Mutations in a nanobody designed against a GCN5-related N-acetyltransferase

The target is a GCN5-related N-acetyltransferase from Clostridiaceae.

Target sequence: MNDIQFRSVKLEDLHRLKNIYTYYIENSTATFHINKISDDEMKKILFSEDNLYESFVIMDGNKIIGYVLLAPYSKREAFRISAEVTIYLDNNVTSKGIGYIALEFIEEVARKKGIRTLLSLICGENYKSVKLFEKAGFYKCAHMKNVGKKFDRILDLLIYEKELL

Starting nanobody, numbered sequentially along the chain: QVQLQESGGGLVQAGGSLRLSCAASGTDVGLNPNGWYRQAPGKERELVAGIDRYGDERYADSVKGRFTISRDNAKNTVYLQMNSLKPEDTAVYYCAVLDLSPTSYDIWRVYWGQGTQVTVSS

Predicted structure:
Amino acid sequence: MNDIQFRSVKLEDLHRLKNIYTYYIENSTATFHINKISDDEMKKILFSEDNLYESFVIMDGNKIIGYVLLAPYSKREAFRISAEVTIYLDNNVTSKGIGYIALEFIEEVARKKGIRTLLSLICGENYKSVKLFEKAGFYKCAHMKNVGKKFDRILDLLIYEKELL
Amino acid sequence: QVQLQESGGGLVQAGGSLRLSCAASGTDVGLNPNGWYRQAPGKERELVAGIDRYGDERYADSVKGRFTISRDNAKNTVYLQMNSLKPEDTAVYYCAVLDLSPTSYDIWRVYWGQGTQVTVSS
């Protein structure tokens, strides 16, 4: 864990990142996707034609160990001062240290792009993500109860927010 | 070319204090996110305290109220003041800088120091 780097996602990263994300689709409530997604759906997640939003791979040396991205909060133009932050690490990588550094990185990217507010949508039972985002200075701004269902289980959605200076 | 050199570690009794320093060259601690991490034997490296260019400080729950991060931009140095030390604070402490230099726009790298040992005895 001594050679952590960030770079923009390239098309050649697609299958590796889809594999990372698919693990969480199938094995967790860290995403509300239930079924495996197509290559085209993953491309839409990773690549935006709007350069306000951008995706980055997290590298350890030459090995991709995760990704972090900024996505639209909403398609309406008034929300272009906000972005949703998403981070996923390979399931074999510990989240301590790396998740926090990735959040520090994406926050500075967002500031340089003129984004004023970051949002993170977190499943209510995902206490690891809650702790990570709170450590990075996000606060809970919404709790939507009983709005999702996965693995035959009713799920809450939490929304965490950080206003950037 | 980036170098981070930690100092100030050592052996201290529980309840004591230590001040760690991280002297940086090749990167600017006033313009880049930076902070302190620790790793105890057999455990994963974890964040202890971080500071960004706006002066926003972050702390692990286990050290809040006892540890304080600070920096001296003129000396390009980051400090960790550790008070009320406990045996569970025993670890190698590393400083890290996420360098967001404009000349490195396509690749952004995290730099680590070599670490300084802190041992807190009962």

All structures and changes in binding described here are computed predictions, not measurements.

The first mutant combines R58N in CDR2 with L100H and W108I in CDR3. Binder Arg58 lies against target Tyr100, Ala136 and Gly137, Leu100 against target Glu108, and Trp108 against target Phe6, Arg7, Phe56 and Phe105. The mutant is predicted to bind much more weakly and cannot be placed reliably. Losing the large aromatic ring may contribute.

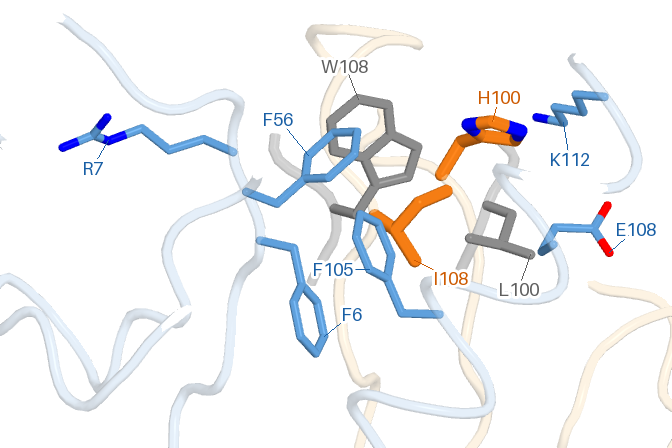
W108I and L100H near target Phe6, Phe105 and Glu108, with old side chains gray, new ones orange and target residues blue. These views use one predicted model apiece and draw its polar contacts as dashes; the text goes by what most predictions agree on, which may be fewer bonds.

R53V, D106Q and R109L replace an arginine paired with target Glu108, an aspartate grazing target Phe6 and Arg7, and an arginine paired with target Asp3. The combination is predicted to be strongly deleterious, with no dependable binding mode. Two salt bridges are removed, but neither loss is tested alone.

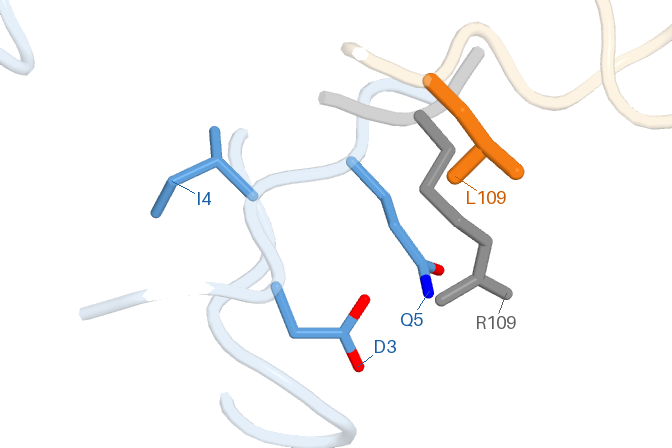
R109L near target Asp3, Ile4 and Gln5.

D106G and W108Y alter the peripheral CDR3 aspartate and the tryptophan, whose backbone hydrogen-bonds to target Phe6. This mutant is predicted to bind more tightly and becomes the parent sequence. Tyr108 keeps that bond and the contacts with target Phe6 and Phe105, giving up Arg7 and Phe56, while Gly106 stays peripheral. A smaller ring evidently suffices, although the gain could come from either mutation.

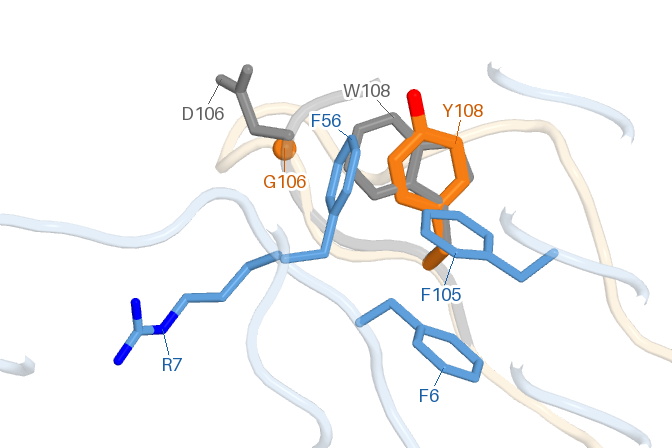
W108Y and D106G near target Phe6, Arg7, Phe56 and Phe105.

G50K and R58K change two CDR2 residues: Gly50, which brushes target Tyr100, and Arg58, which now rests on target Tyr100, Lys135 and Ala136. Weaker binding is predicted. Lys50 meets Tyr100 and forms a salt bridge with target Glu104, but Lys58 only skims target Gly137. The new charge pair may not repay the loss of the arginine's broad contact.

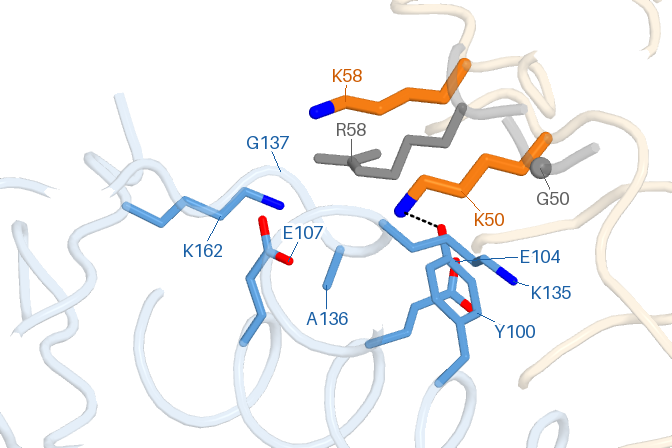
R58K and G50K near target Tyr100, Glu104, Lys135 and Ala136.

D52L, L100D and I107Q replace residues that lightly touch target Glu104, lean on Glu108 and lean on Gln5, respectively. Predicted binding is far weaker, and the complex is uncertain. Asp100 would bring a negative charge beside target Glu108, one plausible cause.

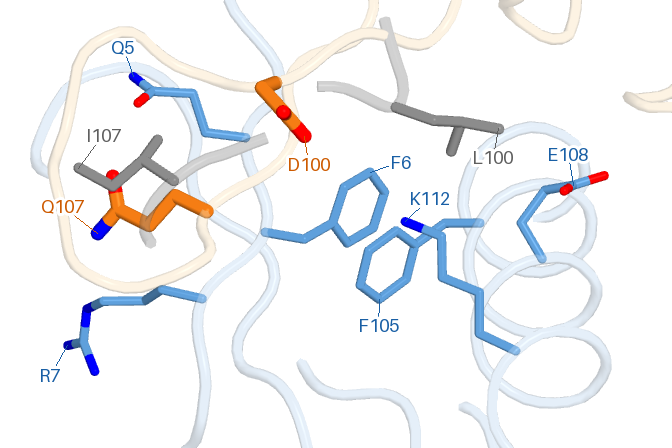
I107Q and L100D near target Gln5 and Glu108.

The next mutant carries R53I, Y108R and R109E. In the parent sequence, Arg53 only grazes target Glu108, Tyr108 sits against both target Phe6 and Phe105, and Arg109 pairs with target Asp3. These mutations are predicted to be highly deleterious, leaving no reliable structure. Probable liabilities are a charge at the aromatic site and a carboxylate facing Asp3.

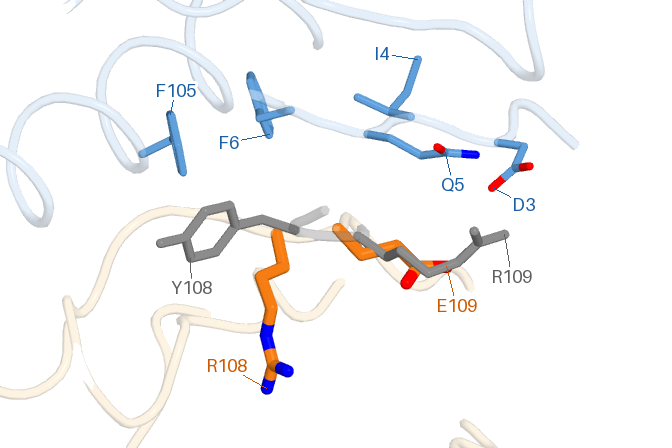
Y108R and R109E near target Asp3, Phe6 and Phe105, with the mutant laid onto the parent's pose.

L98F and L100S alter the CDR3 leucines, the former nestled among target Phe6, Glu104 and Phe105 and the latter beside target Glu108. The pair is predicted to bind much more weakly, without a well-defined orientation. Phenylalanine may crowd the site, while serine offers less nonpolar surface.

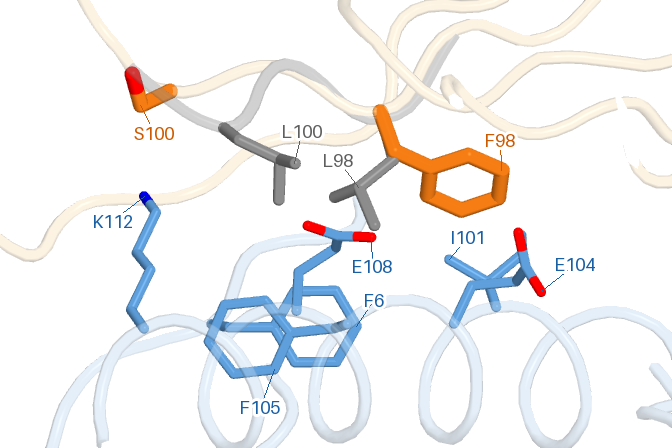
L98F and L100S near target Phe6, Phe105 and Glu108, superposed on the parent's pose.

P33K changes a CDR1 proline resting on target Glu104, and R58K again replaces the arginine beside target Tyr100. The mutant is predicted to bind more weakly. Lys33 forms salt bridges with target Glu104, Glu107 and Glu108, and Lys58 turns to Glu104, leaving Tyr100, Lys135 and Ala136. Binder Tyr54 also loses target Arg111. Added charge pairs again seem unable to offset lost packing.

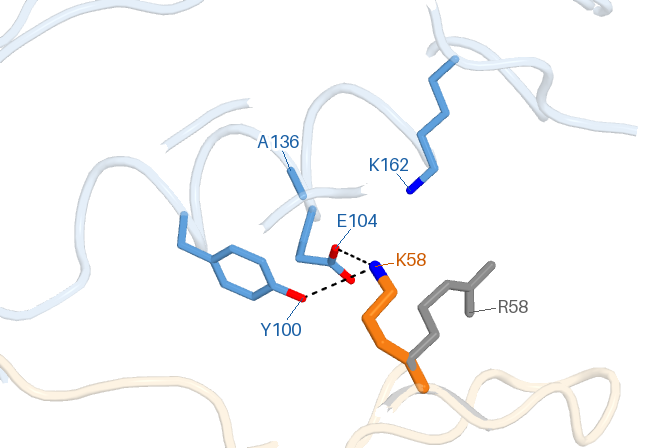
R58K near target Tyr100, Glu104 and Ala136, with the old binder laid onto the new pose.

Y54M, L100I and G106L affect residues against target Arg111, against Glu108 and at the fringe of Phe6 and Arg7, respectively. Together they are predicted to be neutral, and the parent sequence is kept. Met54 largely loses Arg111, Ile100 keeps Glu108 and adds a backbone hydrogen bond to target Lys112, and Leu106 remains marginal. Isoleucine appears to be an adequate substitute, though small gains and losses may cancel.

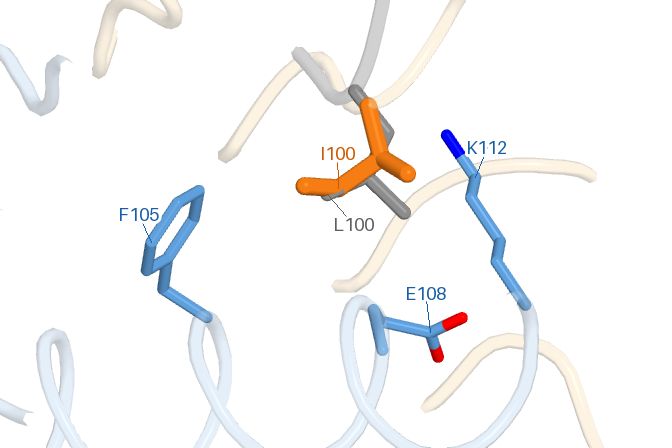
L100I near target Phe105, Glu108 and Lys112.

L98R and I107V replace the leucine against target Phe6 and Phe105 and the isoleucine against target Gln5. A large loss of binding is predicted, with no trustworthy placement. Burying a charge among aromatic rings is a likelier cause than the modest shortening at 107.

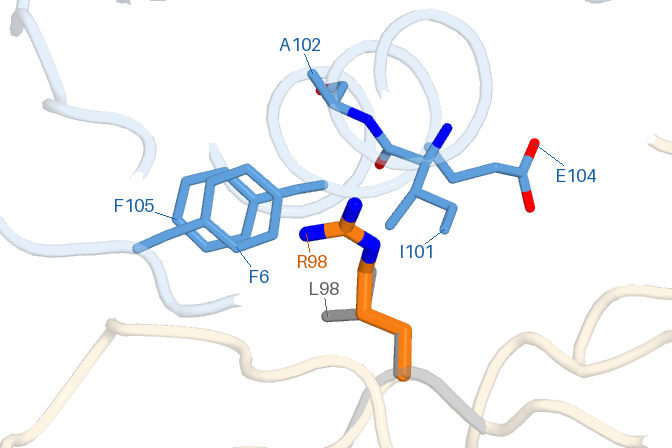
L98R near target Phe6, Glu104 and Phe105, superposed on the parent's pose.

I107Y and Y108D change adjacent CDR3 residues that contact target Gln5 and the two phenylalanines, respectively. The mutant is predicted to bind far more weakly, and its position is unresolved. Aspartate probably suits this hydrophobic patch poorly, though the bulkier Tyr107 may also matter.

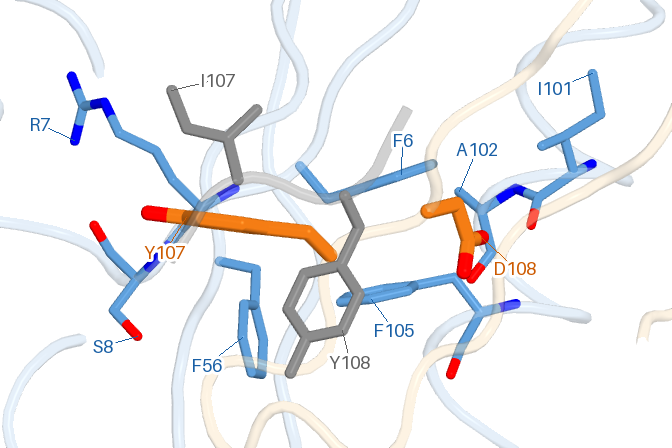
Y108D and I107Y near target Phe6, Arg7 and Phe105, superposed on the parent's pose.

R109Y and V110A replace the arginine touching target Asp3 and Gln5 and the valine touching target Ile4 and Ile101. The pair is predicted to be beneficial and is carried forward. Tyr109 keeps Gln5 without the salt bridge, and Ala110 retains only the backbone hydrogen bond to Ile4. Binder Tyr111 now contacts target Asp3, and binder Trp112 gains a backbone hydrogen bond to it. CDR3 may settle more fully along the target's N-terminal strand, and the salt bridge appears dispensable.

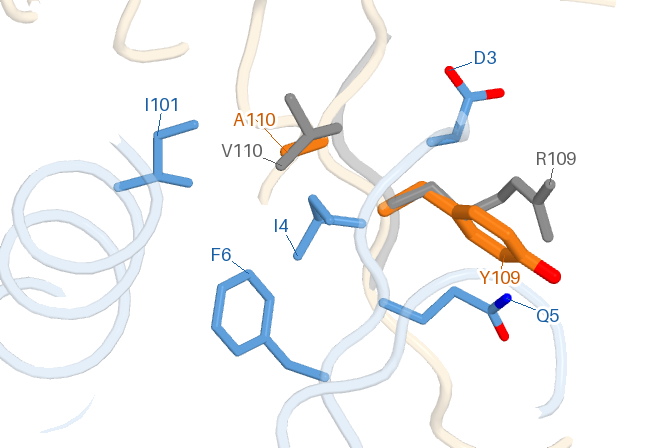
V110A and R109Y near target Asp3, Ile4, Gln5 and Ile101.

R58E, L100W and Y108S replace an arginine now noted only for its proximity to target Lys162, the leucine on target Glu108 and the tyrosine on target Phe6 and Phe105. The predicted effect is severely deleterious, and no credible complex emerges. Any attraction between Glu58 and Lys162 is presumably outweighed by the missing ring or the bulk of Trp100.

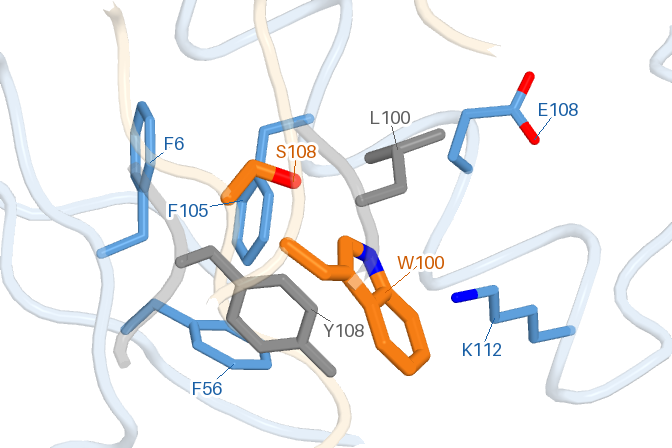
Y108S and L100W near target Phe6, Phe105 and Glu108, superposed on the parent's pose.

P33S, N34S and S104P change the proline, now only brushing target Glu104, and two residues without steady target contacts. Tighter binding is predicted, making this the parent sequence. Ser33 hydrogen-bonds to target Glu104, and binder Tyr54 to target Glu108. These bonds may explain the gain, although Ser34 and Pro104, still without steady contacts, could influence loop shape.

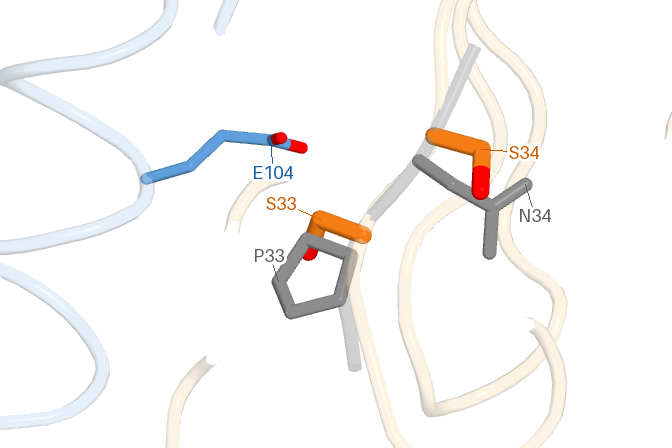
P33S and N34S near target Glu104.

R58Q and Y108T replace the arginine, here against target Tyr100 and Ala136 and hydrogen-bonded to the Lys135 backbone, and the tyrosine on target Phe6 and Phe105. This mutant is predicted to bind much more weakly and has no reliable placement. Both substitutions shrink side chains that cover target surface, so either may be responsible.

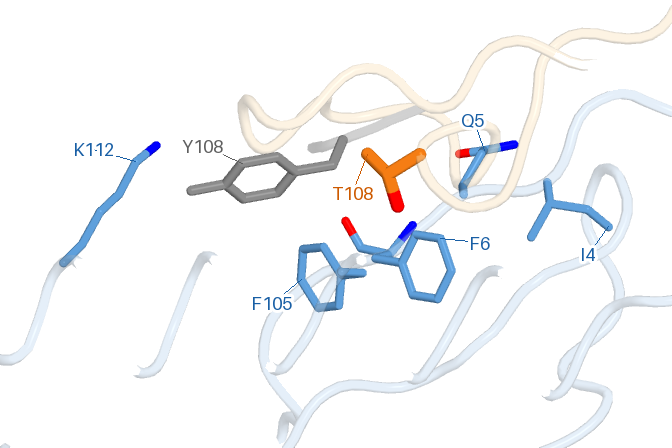
Y108T near target Phe6 and Phe105, superposed on the parent's pose.

The best design carries P33S, N34S, S104P, D106G, W108Y, R109Y and V110A. Its interface is modelled with confidence, and it is predicted to bind much more tightly than the starting nanobody.

Final sequence: QVQLQESGGGLVQAGGSLRLSCAASGTDVGLNSSGWYRQAPGKERELVAGIDRYGDERYADSVKGRFTISRDNAKNTVYLQMNSLKPEDTAVYYCAVLDLSPTPYGIYYAYWGQGTQVTVSS

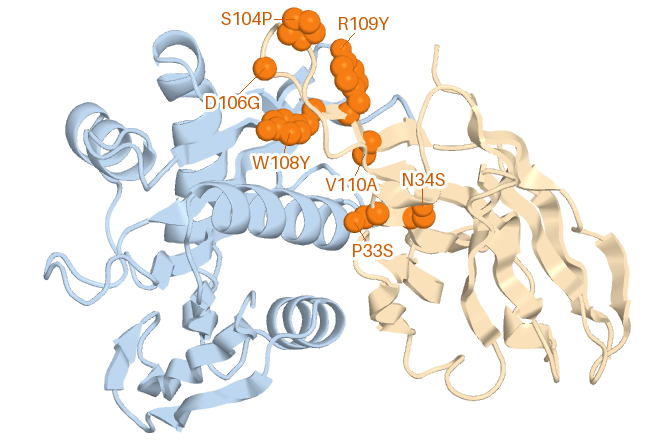
The final complex, with the target pale blue, the binder pale orange and side chains that differ from the start as orange spheres.

The predictions favor a CDR3 that runs along target residues 3 to 6, held by backbone hydrogen bonds from binder positions 108, 110 and 112. Against target Phe6 and Phe105, they favor an aromatic residue at binder position 108 and leucine at 98. Isoleucine at 107, tyrosine at 109 and alanine at 110 complete this stretch. Along the target's acidic helix, the preferred binder residues are serine at 33 for Glu104, and arginine at 53, tyrosine at 54 and leucine or isoleucine at 100 around Glu108. Binder Arg58 is best kept beside target Tyr100, despite the nearby Lys162.

Because every mutant combines several mutations, these preferences are inferences. The predictions argue against nonaromatic residues at binder position 108, bulk or charge at 98, polar or large residues at 100, acids facing target Asp3 or Glu108, and lysines that gain salt bridges while existing packing is lost.